User: The target is chorismate mutase from Actinomycetes: MPSVRAVRGATTVAEDTPRHIAAATRALVAELLVRNGLEREAVISLLFTCSPDLTSDTPALALREEGWEVPALCAADTAWAGAPGRTVRVLAHVTSFGPLAPVYLGDSAPTRPAQSPA

The starting antibody Fv, with its heavy chain (HC) and light chain (LC) each numbered sequentially, is: VH: QVQLQQSGPRLVRPSQTLSLTCAISGDSIDNDKAFWSWIRQSPSRGLEWLGPTWPLLAGYNYYAVSVKSRITVNPDTSRNQFTLQLNSVTPEDTALYYCARDLLMYSAKYLFDYWGQGTLVTVSS VL: QSALTQPASVSGSPGQSITISCTGTSSDGKIIKFISWYQQHPDKAPKVLLYDVSKRPSGVSSRFSGSKSGNTASLTISGLQAEDQADYHCSSYGSVDRLVFGGGTKLTVL

This is the structural model for those sequences.
């Protein structure tokens, strides 16, 4: 029986434009599904965060342009010294039969050693 | 109509860098619904995906594990083309190399709908 | 060994239906999802026949159909014709590599 599970991901964004944010967000979500063997119907919700320097649009609406209605929300990232810029992050809640692996595109992988996925 | 035209040398010496170019017509390399990939084919290994590029995400470098330490795939948006560089080649890198448009879309589509004509690259002294 | 196993060859007579299998193997341990199939004639680039298990791109004959059961995907060619003689490759996502291909199946039309 599948259970509710969470999986994280992130991507860098080349420029703060609506086109770049939407394209990067779509690629991040697609890779998250692909690498974890998930179909769209398995996704319950998507919570995005954006670094403070991404102000031109919201990732939360990027998937509606592809005809996919999924509950999504975008929040601001926590700002701290050393926090990377031009980054979109996602926490996805999904139904899944097995463990999930996080997906990091571009240079978006966490830089701290040995953080366990949530 | 989308066409992919490959160019590059057909003979490369061991330890050198294999370098191929794929020119795109009928589409733009910065198409936000497509990645651009290299795939190779040999009798011993069949088809092998090598890795993609995507100009909308600088530094995108999710490459096949077998070549990850030696490969770079770069876009050139001003020329609407992308390149393969494979360093430190050996005779086992002898293969027919293809470039392809890679339709990675949310809904987990994994198809290469347009392919280049293929370039047979021989690695030998 | 490939994470996707296909028979090395299959054969059939014109008008018959044949099926080519593609099975996920133990080295990756995963259930096959999002299977695509490619046809490759000699000296030509592969051409996509099916994606997402059973969906046909525009221009692909309805004689080509796809299905999946458990860890095995199948390509079925009905009404076999001489021009169907080719190599057939399956592909799927991978947990380590983004995409993996099966070893390929040579179809001979007798």
């Amino acid at each position: 029986m599948p259970s509710v599970r969470a999986v994280r991901g992130a991507t860098t964004v080349a420029e703060d434009t609506p086109r770049h944010i939407a394209a990067a967000t779509r690629a991040l979500v697609a890779e998250l599904l692909v690498r974890n063997g998930l179909e769209r119907e398995a996704v319950i919700s998507l919570l995005f965060t954006c670094s403070p320097d991404l102000t031109s649009d919201t990732p939360a609406l990027a998937l509606r342009e592809e005809g996919w209605e999924v509950p999504a929300l975008c929040a601001a990232d926590t700002a701290w010294a050393g926090a990377p810029g031009r980054t979109v992050r996602v926490l996805a809640h999904v139904t899944s039969f097995g463990p999930l692996a996080p997906v990091y595109l571009g240079d978006s992988a966490p830089t701290r050693p040995a953080q366990s996925p949530a | 109509q989308v066409q992919l035209q490959q160019s590059g040398p057909r003979l490369v010496r061991p330890s050198q860098t294999l370098s191929l170019t794929c020119a795109i017509s009928g589409d733009s390399i910065d198409n936000d619904k497509a990645f651009w990939s290299w795939i190779r084919q040999s009798p011993s290994r069949g088809l092998e995906w090598l890795g993609p590029t995507w100009p909308l995400l600088a530094g995108y470098n999710y490459y096949a594990v077998s070549v990850k330490s030696r490969i770079t795939v770069n876009p050139d948006t001003s020329r609407n083309q992308f390149t393969l560089q494979l360093n430190s080649v050996t005779p086992e890198d002898t293969a027919l190399y293809y470039c392809a448009r890679d339709l990675l879309m949310y809904s987990a589509k994994y198809l290469f709908d347009y392919w280049g004509q293929g370039t047979l690259v021989t690695v030998s002294s | 060994q490939s994470a996707l196993t296909q028979p090395a060859s299959v054969s059939g007579s014109p008008g018959q239906s044949i099926t080519i299998s593609c099975t996920g193997t133990s080295s990756d341990g995963k259930i096959i999802k999002f299977i695509s199939w490619y046809q490759q004639h000699p000296d030509k680039a592969p051409k996509v026949l099916l994606y997402d298990v059973s969906k046909r791109p525009s221009g692909v004959s309805s004689r080509f159909s796809g299905s999946k059961s458990g860890n095995t995907a199948s390509l079925t060619i009905s009404g076999l014709q001489a021009e169907d003689q080719a190599d057939y490759h399956c592909s799927s996502y991978g947990s380590v590599d983004r995409l993996v291909f099966g070893g390929g199946t040579k179809l001979t039309v007798l």

All structures and binding effects here are computational predictions assessed at the interface, not measurements.

In what direction, if any, would HC L104T + HC Y106W move binding?

Model: In neither; predicted binding stays put. HC Leu104 rests against target Ala30 and Glu31, while HC Tyr106 contacts a patch including target Arg40, Leu63 and Trp68. Threonine makes no steady contact, and tryptophan only grazes target Arg26 and Glu66. The contacts don't explain why these losses cost so little. The starting sequence remains the working design.

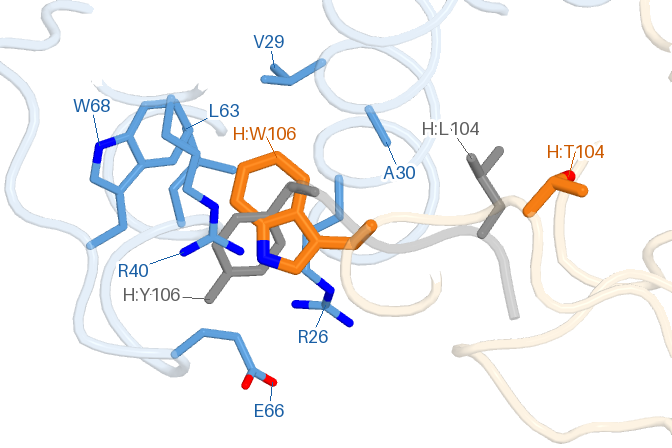
HC L104T + HC Y106W near target Ala30, Arg40 and Trp68, with old side chains gray, new ones orange and target residues blue. Each close-up shows one of several predicted models, with close polar atoms joined by dashes; the discussion ignores those that don't recur across predictions.

User: For HC L104D + HC Y106R, what is the direction of any change?

Model: Sharply downward: predicted binding deteriorates, and the mutant is dropped. It has no reliable bound pose, so its contacts are unknown. Placing charges where leucine and tyrosine cover target Ala30, Leu63 and Trp68 may be costly, but neither mutation can be blamed alone.

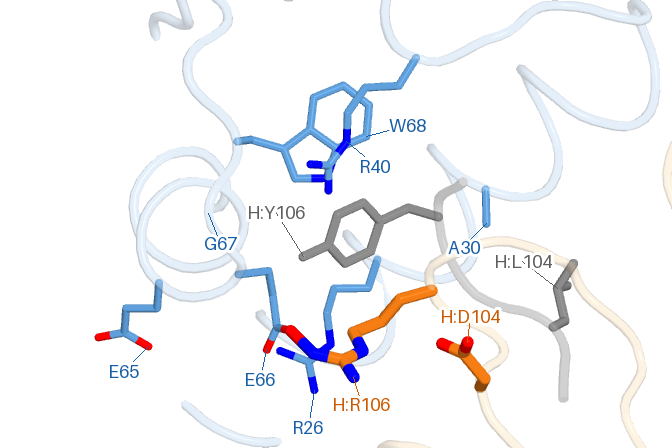
HC L104D + HC Y106R near target Arg26, Ala30, Arg40 and Glu66.

User: True or false: HC Y106P + LC F34Y strengthens binding.

Model: False; predicted binding gets far weaker, and neither mutation is kept. The mutant cannot be placed on the target with confidence. Proline might distort CDR-H3 by restricting its backbone, or the added hydroxyl might disturb the fit of LC Phe34 against target Gly37, Leu38 and Glu39.

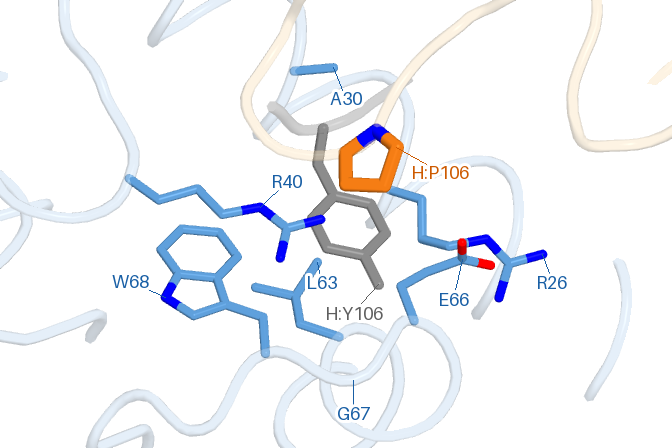
HC Y106P overlaid on the earlier design's pose, near target Arg40, Leu63 and Trp68.

User: Should HC L56F + HC A58V be considered a gain-of-binding mutant?

Model: Yes, it is predicted to gain binding and becomes the working design. HC Phe56 keeps leucine's contacts with target Arg19 and His20, reaches Ala23, and forms a backbone hydrogen bond with target Ala14. HC Val58 touches that alanine too and makes a backbone hydrogen bond to target Thr12, which HC Ala58 only brushes. CDR-H2 seems better seated, though this pair doesn't separate the two contributions.

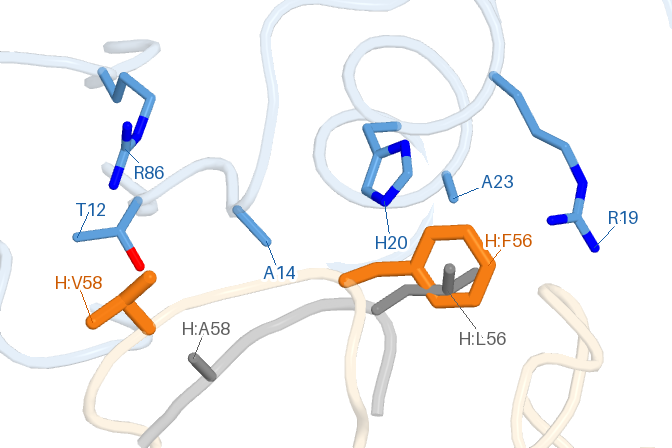
HC L56F + HC A58V beside target Thr12, Ala14, Arg19, His20 and Ala23.

User: Is HC G59R + LC F34I harmful or helpful?

Model: Harmful, the predictions suggest, so it is set aside. Unlike the barely engaged glycine, HC Arg59 forms a salt bridge with target Asp107 and a backbone hydrogen bond with Gly106. However, LC Ile34 loses phenylalanine's contacts with target Val34 and Gly37, and nearby LC contacts also go. Those losses may outweigh the new charge pair.

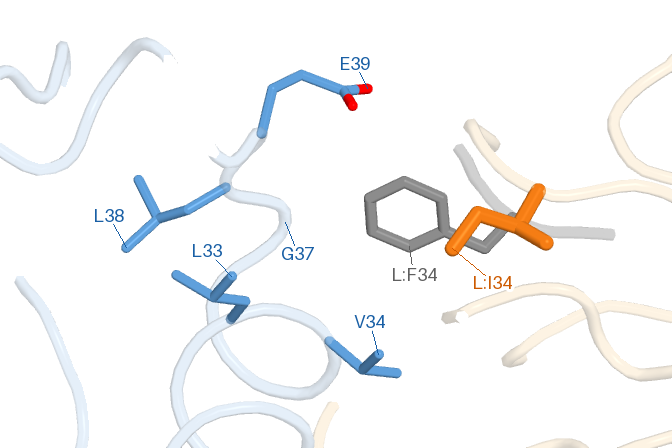
LC F34I near target Val34, Gly37, Leu38 and Glu39.

User: Which way, if any, would HC W54F + HC Y106V move binding?

Model: Upward, as modelled, and both mutations join the working design. HC Phe54 keeps tryptophan's contacts with target Ala23 and Ala27 but lets go of Ala24. HC Val106 gives up tyrosine's hydrogen bonds to target Arg40 and Glu66, and sits against target Val29, Ala30, Arg40 and Trp68. Smaller nonpolar side chains may fit this helical face more comfortably, although either mutation could account for the gain.

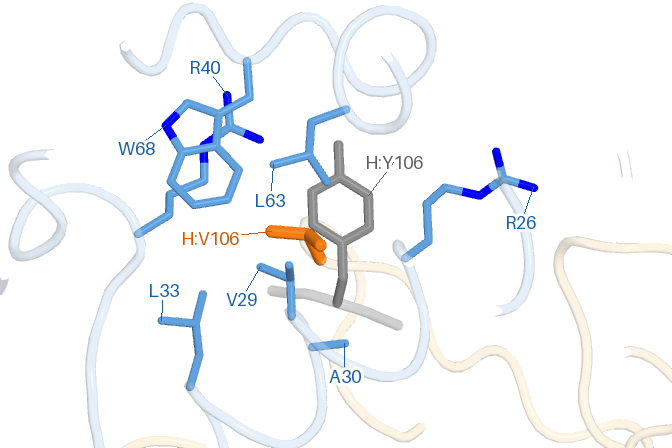
HC Y106V among target Val29, Ala30, Arg40 and Trp68.

User: For HC P55L + HC Y60E, indicate the direction of any change.

Model: Downward: computed binding deteriorates, and the working design stands. HC position 55 only skims the target with either residue. HC Tyr60 hydrogen-bonds to target Glu31 and lies against Leu105, whereas glutamate loses both contacts and sits near target Asp107, probably causing repulsion. The backbone bond from HC Phe56 to target Ala14 also disappears.

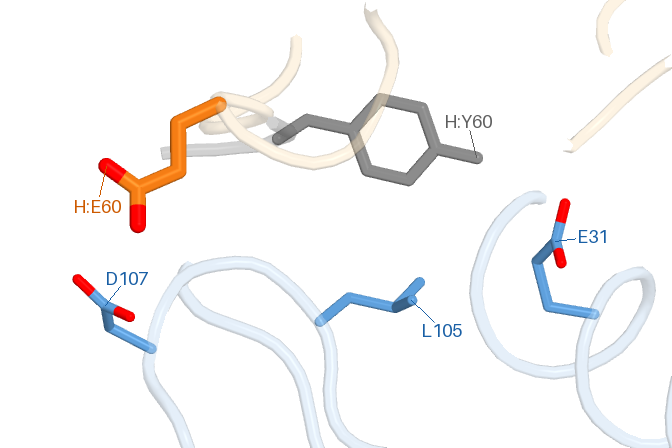
HC Y60E near target Glu31, Leu105 and Asp107.

User: True or false: HC K33R + HC L57S strengthens binding.

Model: False; predicted binding is essentially unchanged, so neither is adopted. HC Arg33 exchanges lysine's salt bridge with target Glu65 for one with Glu66, but approaches the positive target Arg26. HC Ser57 loses leucine's contact with target Leu105, while HC Val58 settles against target Thr12. Gains and losses plausibly cancel.

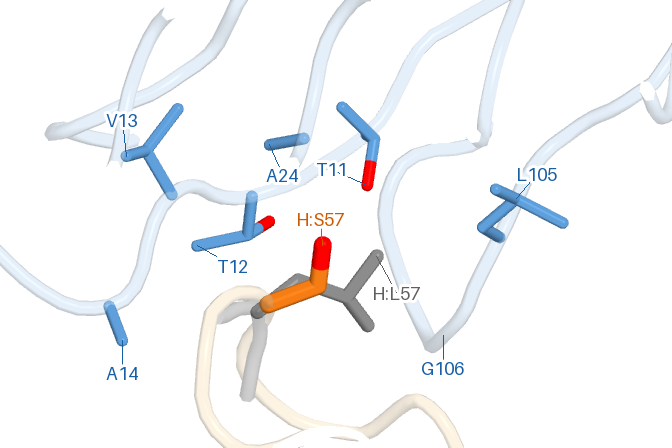
HC L57S near target Thr12, Ala14, Ala24 and Leu105.

User: Does HC F56L + LC K30S count as a gain-of-binding mutant?

Model: No, it is expected to lose binding and is discarded. HC Leu56 still touches target Arg19, His20 and Ala23 but lacks the backbone bond to Ala14. LC Ser30 loses lysine's contacts with target Asn36 and Gly37. An aromatic ring at HC position 56 may help position the backbone, though the LC mutation could also contribute to the loss.

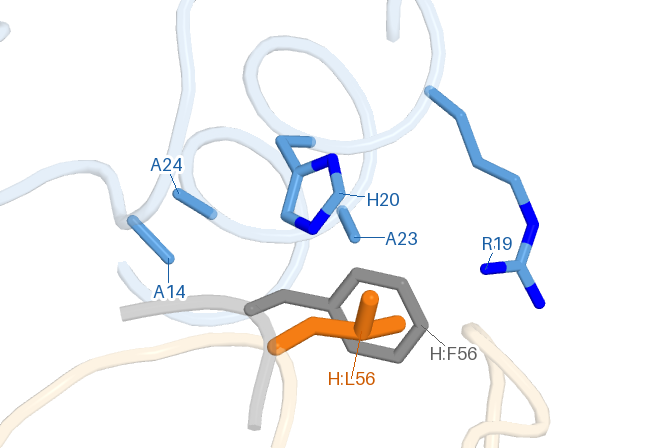
HC F56L beside target Ala14, Arg19, His20 and Ala23.

User: Is HC D30S + LC F34R harmful or helpful?

Model: Neither, going by the predictions, so the working design is unchanged. HC Ser30 preserves aspartate's backbone hydrogen bond to target Arg19. LC Arg34 replaces phenylalanine's packing with a salt bridge to target Glu39 and a hydrogen bond to the backbone of target Leu38. Polar contacts can apparently substitute for the ring along this loop.

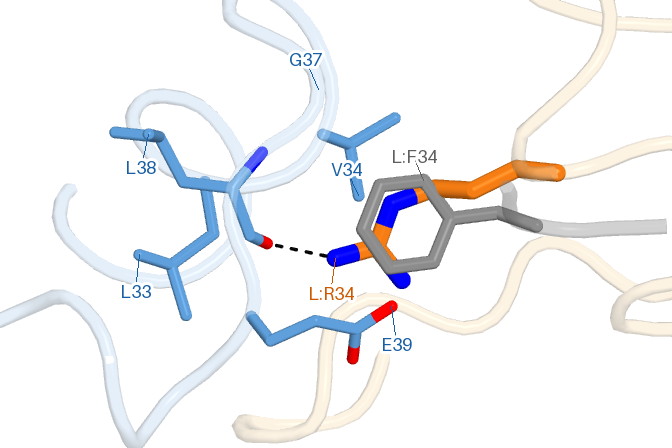
LC F34R beside target Val34, Leu38 and Glu39.

User: In what direction, if any, would HC F56N + LC Y93L move binding?

Model: Steeply downward in the predictions, so the pair is dropped. LC Leu93 touches target Val34, as tyrosine does. HC Asn56 retains target Ala23 but loses Arg19, His20 and the backbone bond to Ala14. The small polar side chain looks the likelier cause, although it is not tested alone.

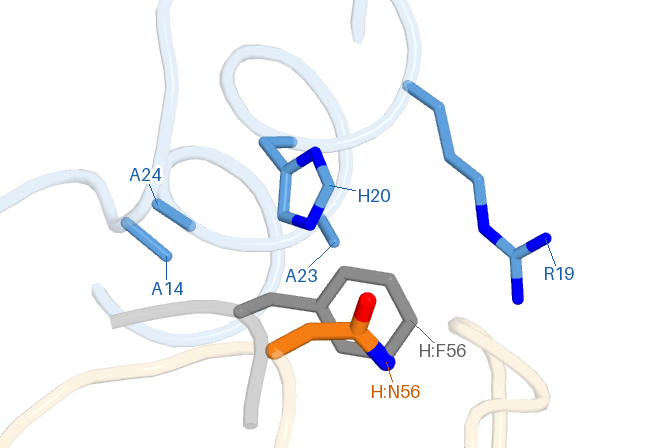
HC F56N near target Ala14, Arg19, His20 and Ala23.

User: For HC D32W + HC P55L, which way does binding change, if at all?

Model: No directional change is predicted, and neither is carried forward. HC Trp32 trades aspartate's salt bridges with target Arg19 and Arg26 for broad packing against those residues and target Ala22, Ala23 and Glu65, perhaps an even exchange. HC Leu55, like proline, hardly reaches the target.

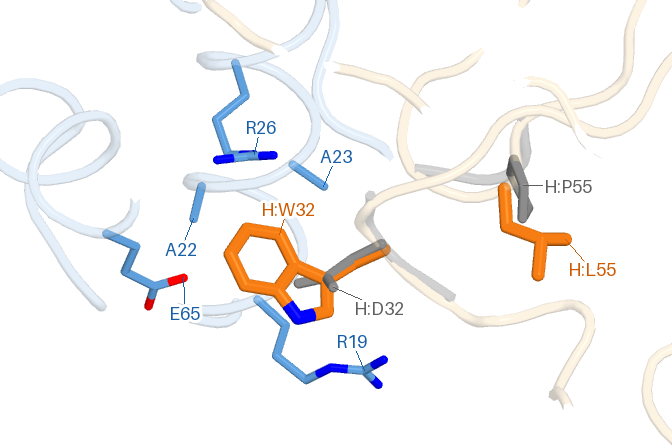
HC D32W + HC P55L with target Arg19, Ala22, Ala23, Arg26 and Glu65.

User: True or false: HC F56Y + LC K30H strengthens binding.

Model: False; modelled binding is about the same, and the working design stays. HC Tyr56 keeps phenylalanine's contacts and adds a hydrogen bond to target Arg19. LC His30 keeps lysine's contacts and bonds to the backbone of target Arg35. New hydrogen bonds often just replace bonds to water, which may explain the lack of gain.

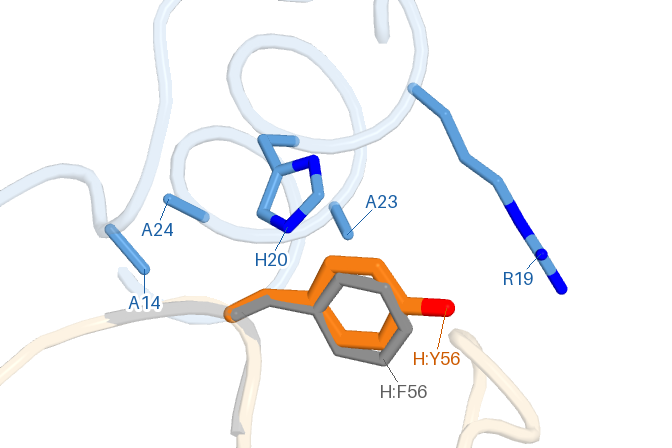
HC F56Y beside target Ala14, Arg19 and His20.

User: Should HC L104M + LC K30H be considered a gain-of-binding mutant?

Model: No, its predicted effect is neutral, and it is not kept. HC Met104 holds on to target Ala30 while shifting from Glu31 to Arg26 and Ala27, suggesting some latitude along this helix. Here LC His30 loses lysine's contacts with target Asn36 and Gly37, while LC Tyr93 gains hydrogen bonds to target Glu31 and Arg35.

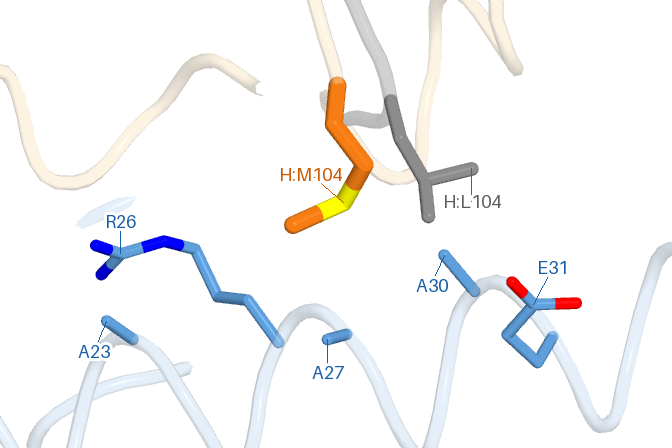
HC L104M along target Arg26, Ala27, Ala30 and Glu31.

User: Is HC P55N + HC Y110R harmful or helpful?

Model: Apparently harmful to predicted binding, so it is set aside. HC Arg110 forms a salt bridge with target Glu31, which tyrosine only grazes. But HC Asn55 makes no steady contact, HC Phe54 loses target Ala23, and HC Phe56 loses its bond to target Ala14. Asparagine may unsettle CDR-H2, although proline is not indispensable, since one mutant with leucine there is neutral.

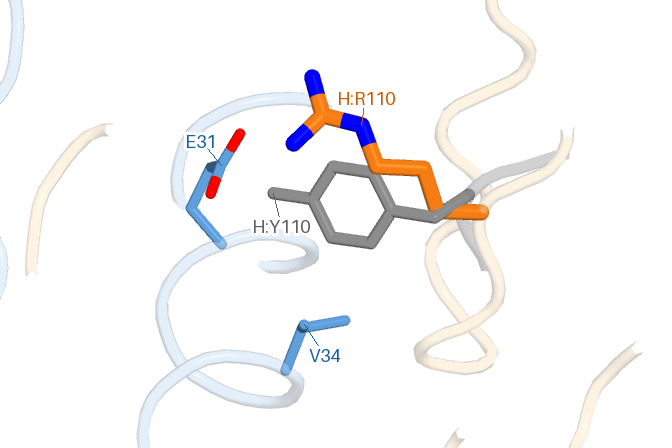
HC Y110R near target Glu31 and Val34.

User: Which way, if any, would HC K109A + LC D97K move binding?

Model: Neither way; computed binding holds level, and both are left out. Alanine removes the glancing contacts of HC Lys109 with target Leu38 and Arg40. LC Lys97 replaces an unengaged aspartate and brings a positive charge near target Arg35. Both positions seem peripheral in this design.

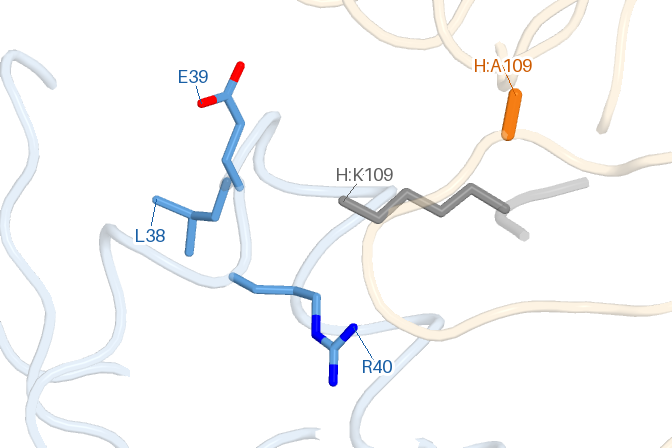
HC K109A near target Leu38, Glu39 and Arg40.

User: For HC V58A + HC A108Y, indicate the direction of any change.

Model: Upward: predicted binding improves, and this becomes the working design. Where alanine has no steady contact, HC Tyr108 lies against target Ala30, Leu33, Arg40 and Trp68 and hydrogen-bonds to Glu66, taking over part of the patch from HC Val106. HC Ala58 keeps the backbone bond to target Thr12 but loses valine's contact with Ala14. The tyrosine is the likelier source of the gain, though no mutant isolates it.

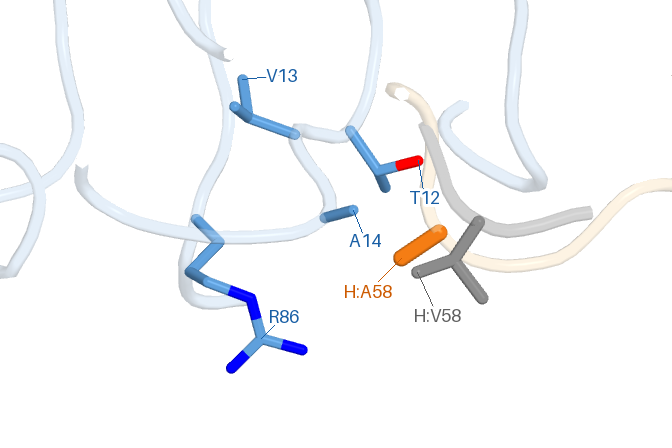
HC V58A beside target Thr12, Val13 and Ala14.

User: Which design is best overall?

Model: The one carrying HC W54F + HC L56F + HC Y106V + HC A108Y, predicted to bind far better than the start: VH: QVQLQQSGPRLVRPSQTLSLTCAISGDSIDNDKAFWSWIRQSPSRGLEWLGPTFPFLAGYNYYAVSVKSRITVNPDTSRNQFTLQLNSVTPEDTALYYCARDLLMVSYKYLFDYWGQGTLVTVSS VL: QSALTQPASVSGSPGQSITISCTGTSSDGKIIKFISWYQQHPDKAPKVLLYDVSKRPSGVSSRFSGSKSGNTASLTISGLQAEDQADYHCSSYGSVDRLVFGGGTKLTVL

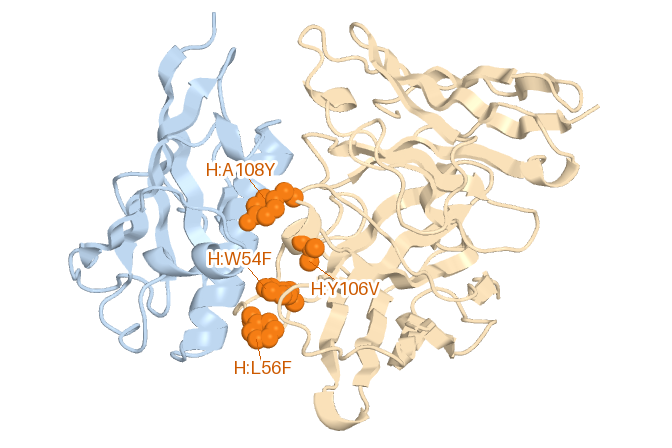
The whole final complex, with the target pale blue, the binder pale orange and side chains that differ from the start as orange spheres.

User: What does this target want from a binder?

Model: The predictions favor nonpolar coverage of its alanine-rich helix, with polar contacts around it. In CDR-H2, that means HC Phe54 against target Ala23 and Ala27, and phenylalanine or tyrosine at HC position 56 against target Arg19 and His20, supported by backbone bonds to target Thr12 and Ala14. In CDR-H3, they favor leucine or methionine at HC position 104 and a compact HC Val106, with HC Tyr108 reaching the patch around target Trp68.

Around this core, HC Asp30 and HC Asp32 pair with target Arg19, and LC Arg98 with target Glu31, although each aspartate appears replaceable. LC position 34 does best when it engages the target loop from Gly37 to Glu39, through either phenylalanine or arginine.

Because the mutations come in pairs, the warnings are inferences. The predictions disfavor losing the ring at HC position 56, charging HC positions 104 and 106 together, putting proline at HC position 106, and placing an acidic side chain near target Asp107. A new salt bridge seems a poor bargain when packing or backbone bonds are lost elsewhere.